The target is a gamma-glutamylcyclotransferase family protein from Mesobacillus campisalis.

Target sequence: MLVFVYGTLRKNESNHSFLKDAILVSQDCYTQGELYDSPYGYPFMVQADEGKVFGELYKINEHQLSELDKLEDYFGPGGDNLYERVVQTVFTPERSFDAYVYLLLDVGRQEGKLTHITCCDWIVYRQSK

Starting minibinder: QELSEEEREEIAREIARKAREKNNPYFRSKVVRVALKTLARKEEGEEGYDESSIESMDVSEEEKSLLKLIARQPPEVLDEILRRIPSAAQ

Folding the sequences together gives this model.
């Protein structure tokens, strides 16, 4: 199973330990979406018709997926979820993959508190901030 | 009677301290869920996160009491709680 990560799960970020035993597939990849900073020190990704979010792609097992679902507070399709887990195409320099992505579906009520990350990369944004 | 900024920060600090006490990232995700959803609801003029949903969570009674306390806070306190909780998402 493959997962695309764009924020606190990325290498050297606060939650990366959840992926410490996962196989890094690409550290230079992107998927369709928009990336936002929150006032709380972590990003949100949302679906968008246009846009790009840079991140990292990992191969994980079922136990690692279960632990990520708990972290993201995801209970399955149609559940009362905090973050939604979807499948999206992820583009690496070599090829594309279908991977899991955790994203926030209900962003509209928080729009006034979110900053669009126009460089599309959480790590670059954090370092420039 | 509206709370002062200092009173709001003190309340948020104590709640965040209790939420972080056991260093449990999965419980911190429940805190973020209740705080974010309550904030969104109260900004629309609604009541906070449904407390019966908190009662059904697989967490301790002490943890349920803390989540209910969070669900009752005004938007300004919720915002400050969220600023003090380590990220558990993405």

All structures and binding effects here come from computation, not experiment.

Q: What does Y26->F + R33->K do in the binder's helix 2?

A: Predicted affinity is much higher. F26 gives up a hydrogen bond to target E67 but still rests against F18, K70 and L71. K33 keeps arginine's salt bridges to target D73 and D80, while binder K37 and Y49 newly reach target N81 and D80. The shorter lysine may make room for these neighbors, though neither replacement is tested alone. Both are carried forward.

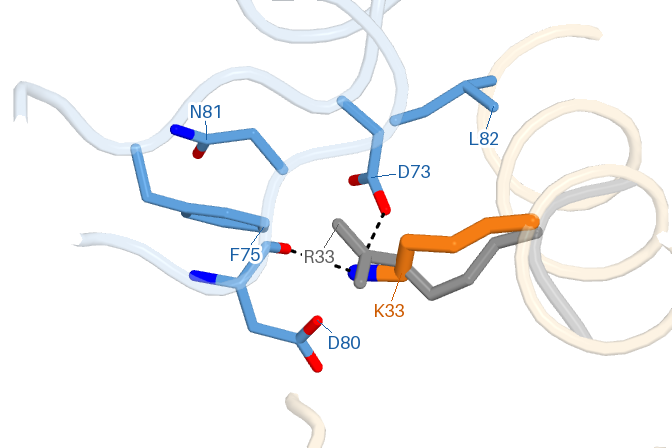
R33->K near target D73, D80 and L82, with the old side chain gray, the new one orange and target residues blue. Throughout, dashed lines are the polar contacts of just the one model drawn; a bond that most other predictions lack is treated as absent in the text.

Q: How does L82->F + S87->Q fare, in helix 5 and the binder's tail?

A: The predicted effect is strongly negative. F82 adds contact with target P39, but Q87 loses serine's touch on Y42, and binder D79 and R83 let go of target Y40. The ring may crowd its neighbors.

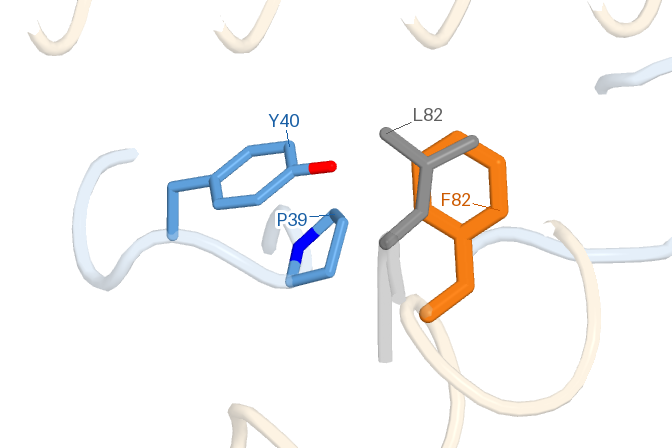
L82->F beside target P39 and Y40, with the old binder overlaid on the new pose.

Q: What about S29->N in helix 2 + L82->F?

A: This candidate is predicted to be highly deleterious. N29 adds hydrogen bonds to target Y42 and E72, but the binder shifts, and F82 leaves target Y40 for P39 and L114. Binder D79 and R83 again lose Y40, which casts suspicion on the shared phenylalanine.

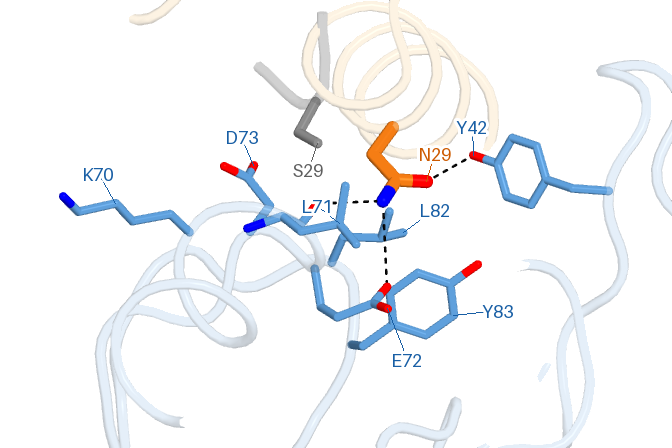
S29->N near target Y42, L71 and E72.

Q: What follows from A88->K + Q90->F in the tail?

A: Predicted affinity falls sharply. K88 reaches target T8 and Y83, where alanine made little contact. F90 lies among target tyrosines but loses glutamine's hydrogen bonds to L9, P43 and E72. This site seems to prefer a polar residue.

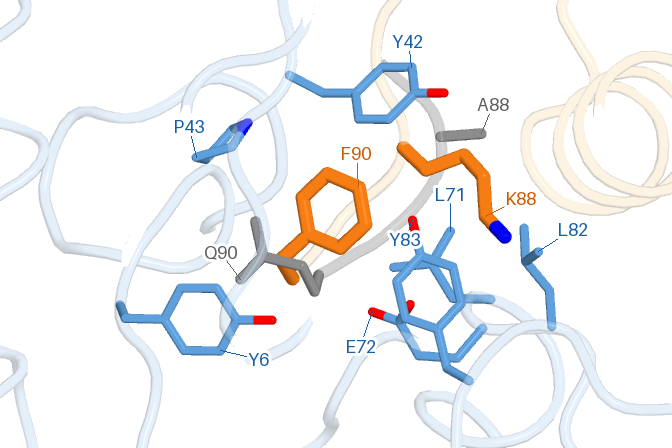
A88->K + Q90->F among target Y6, Y42 and Y83.

Q: And S29->N + K30->E, adjacent in helix 2?

A: The predicted effect is very negative. N29 keeps serine's hydrogen bond to the target L71 backbone. E30, however, swaps a salt bridge with target D73 for a like charge nearby, so repulsion is a likely cause.

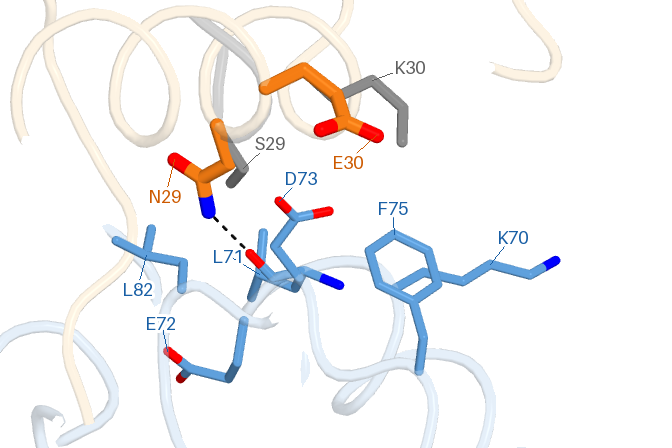
S29->N + K30->E near target L71 and D73.

Q: What comes of K33->N + L82->I?

A: Predicted affinity is far lower. I82 still contacts target Y40. The short, neutral N33 bonds to the target E72 backbone but cannot form salt bridges with D73 and D80, probably the greater loss. Binder K37 and Y49 also disengage.

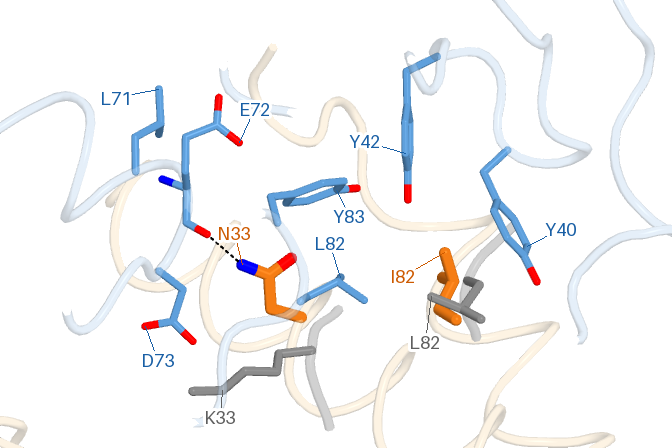
K33->N + L82->I near target Y40, E72 and D73.

Q: How does S29->T + K33->R compare with the best design so far?

A: It is predicted to be deleterious. T29 adds contact with target L71 and D73, and R33 keeps both salt bridges. Yet binder K37 and Y49 lose target N81 and D80, suggesting that charge alone is not enough at 33.

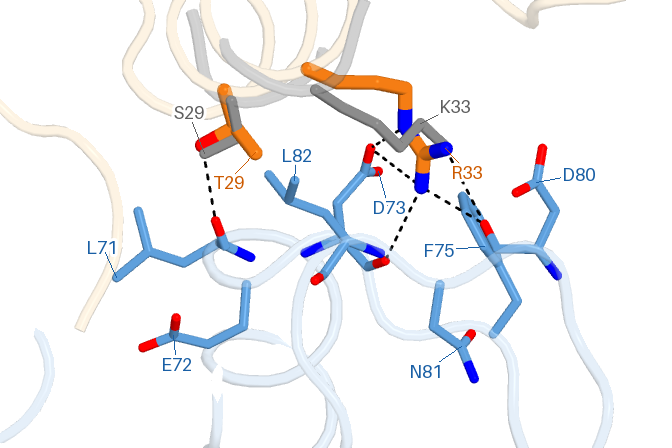
S29->T + K33->R near target L71, D73 and D80.

Q: What does L36->V in helix 2 + A89->R in the tail do?

A: Predicted affinity is lower. Position 36 only grazes the target either way. R89 retains alanine's contacts with target T8 and Y83 and adds a hydrogen bond to the E72 backbone. The contacts do not explain the decline.

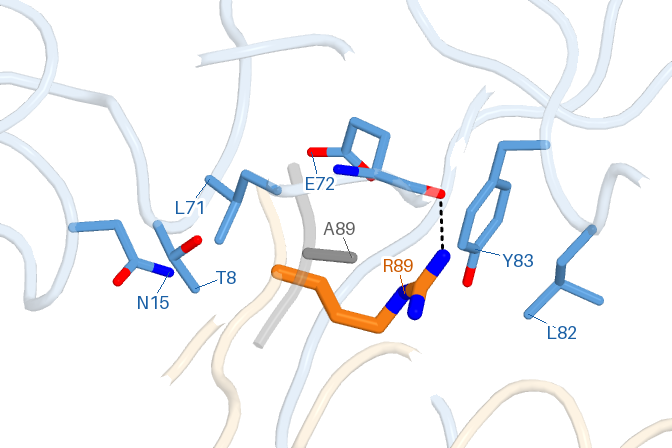
A89->R near target T8, E72 and Y83.

Q: What about K33->Y + Y49->D, the latter in a binder loop?

A: The predicted effect is strongly negative. Y33 meets target F75 and hydrogen bonds to D80, but both salt bridges vanish. D49 loses tyrosine's hold on D80. Removing a positive charge and adding a negative one probably suits this acidic patch poorly.

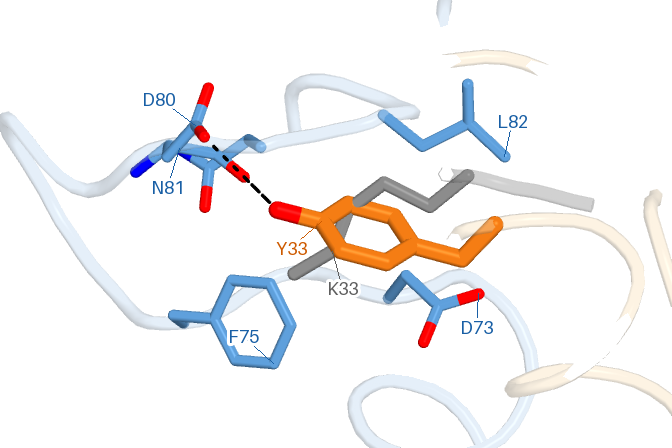
K33->Y beside target D73, F75 and D80.

Q: How does the tail respond to S87->P + Q90->N?

A: The pair is predicted to be beneficial. P87 keeps contact with target Y42, adds G41, and bonds through its backbone to N15. The shorter N90 trades glutamine's backbone pairing with target T8 and L9 for pairing with Y6 and G7, and adds a hydrogen bond to Y83. Proline may stiffen the tail in a fitting shape. Both replacements join the best design so far.

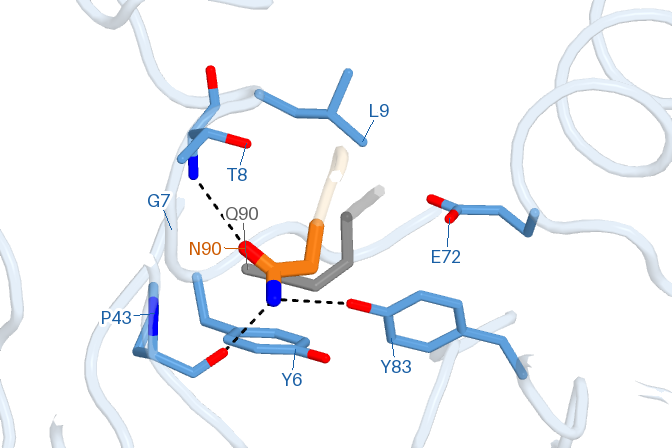
Q90->N among target Y6, G7, T8 and Y83.

Q: What happens with D79->E in helix 5 + P87->S?

A: Predicted affinity drops. E79 exchanges a hydrogen bond to target Y40 for simple contact and a salt bridge to K113. S87 loses target N15 and G41, and binder A89 slips off target L9 and N15. This fits a supporting role for proline without proving it.

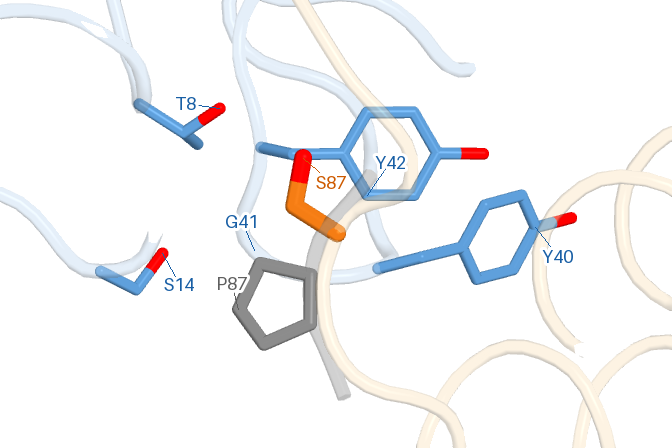
P87->S near target G41 and Y42.

Q: And K33->R + E43->L, both in helix 2?

A: This is predicted to be strongly deleterious. R33 preserves the salt bridges to target D73 and D80, but binder Y49 again loses D80. Uncharged L43 forfeits the salt bridge to target K113. Both may contribute.

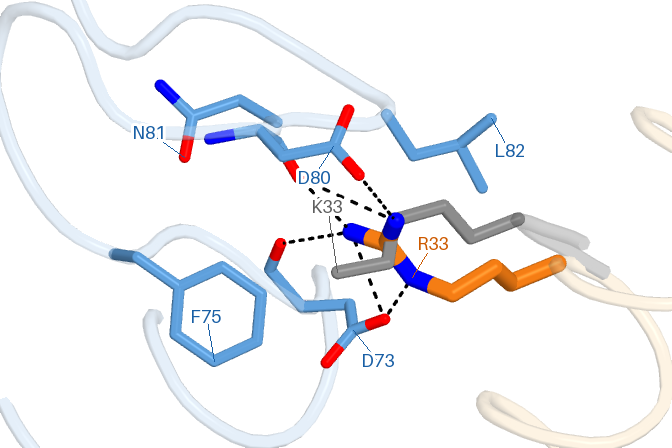
K33->R beside target D73 and D80.

Q: What do the loop replacements Y49->P + A88->P do?

A: The predicted effect is negative. P88 reproduces alanine's contacts with target T8, N15 and Y42. P49 has no lasting contact where tyrosine held target D80, making it the likelier cause.

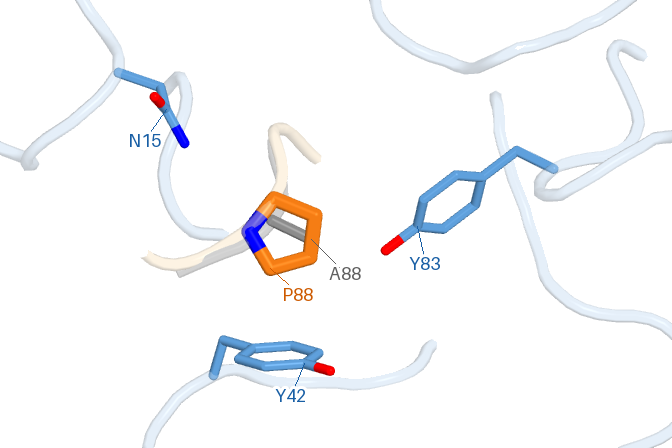
A88->P near target N15 and Y42.

Q: How does F26->L + S29->F fare in helix 2?

A: Predicted affinity is much lower. L26 still meets target K70 and L71. F29 touches more of the target but loses the hydrogen bond to the L71 backbone, and binder K33 loses its salt bridge to target D80. The bulky ring may disturb the helix's fit.

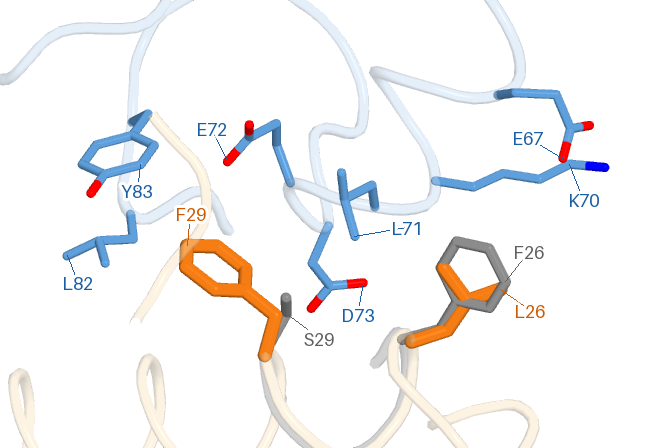
F26->L + S29->F near target K70, L71 and D73.

Q: What results from L39->E in helix 2 + L82->G?

A: A large negative effect is predicted. E39 turns a marginal position into a partner for target Y40 and K113. But G82 hardly reaches Y40, and binder D79 loses its hydrogen bond there. Glycine removes a hydrophobic contact and may loosen helix 5.

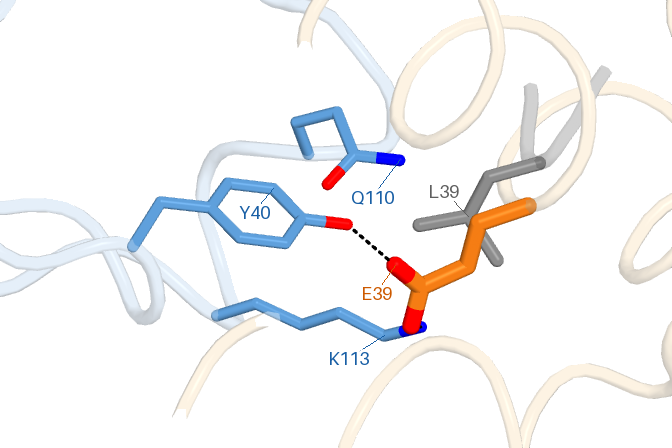
L39->E near target Y40 and K113.

Q: What about L39->A + R83->K, in helices 2 and 5?

A: The candidate is predicted to be neutral and is not kept. A39 gives up only a faint contact with target Y40, while K83 holds Y40 but loses P39. Both lost contacts appear dispensable.

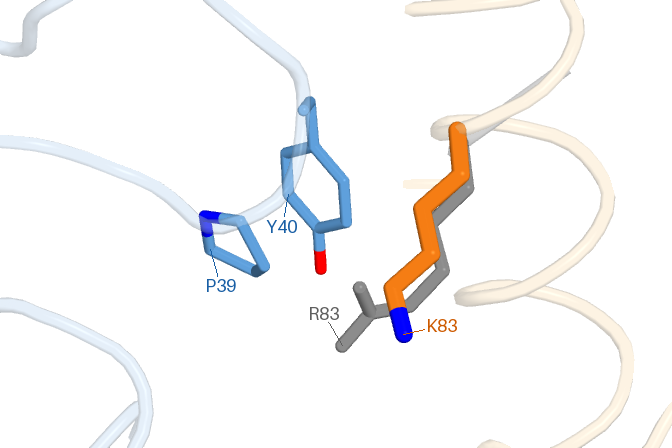
R83->K beside target P39 and Y40.

Q: What does K30->R + A89->L do?

A: Predicted affinity is far lower. R30 keeps the salt bridge to target D73. L89 leaves alanine's place against target L9, N15 and L71 for contacts with T8, L82 and Y83, so its bulk may displace the tail.

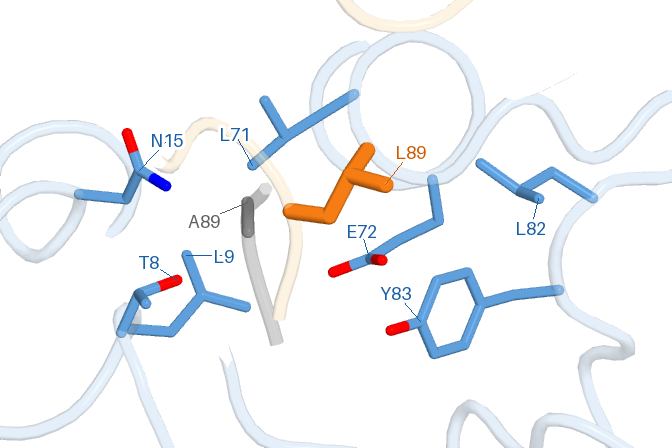
A89->L among target L9, N15, L71 and Y83.

The best design overall carries Y26->F + R33->K + S87->P + Q90->N, and its predicted affinity is far above that of the start.

Final sequence: QELSEEEREEIAREIARKAREKNNPFFRSKVVKVALKTLARKEEGEEGYDESSIESMDVSEEEKSLLKLIARQPPEVLDEILRRIPPAAN

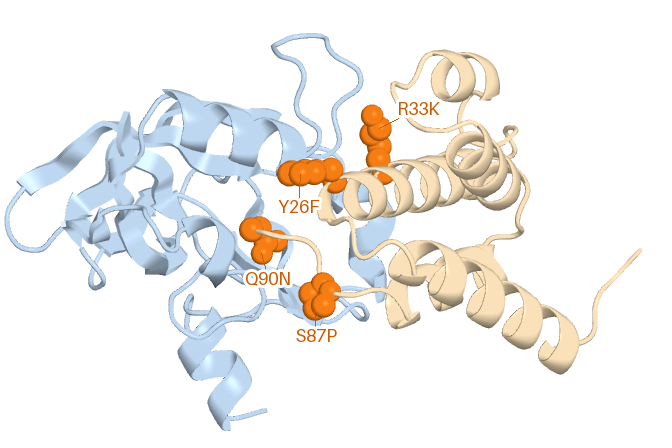
The final complex, with the target pale blue, the binder pale orange and side chains changed from the start as orange spheres.

Because replacements came in pairs, preferences at single positions are inferences. Along helix 2, the predictions favor phenylalanine at 26 against target K70 and L71, and a small serine at 29 bonding to the L71 backbone. Target D73 and D80 call for binder lysines at 30, 33 and 37, supported by Y49, while binder E43 and E44 complement target K113 and R109.

In helix 5, the predictions favor D79 and L82 against target Y40. In the tail, they favor proline at 87, alanines at 88 and 89, and a polar asparagine at 90 bonding along target Y6 to T8. They disfavor acidic residues facing D73 and D80, anything tried in place of lysine at 33, bulk at 29 or 89, a ring at 90, and either phenylalanine or glycine at 82.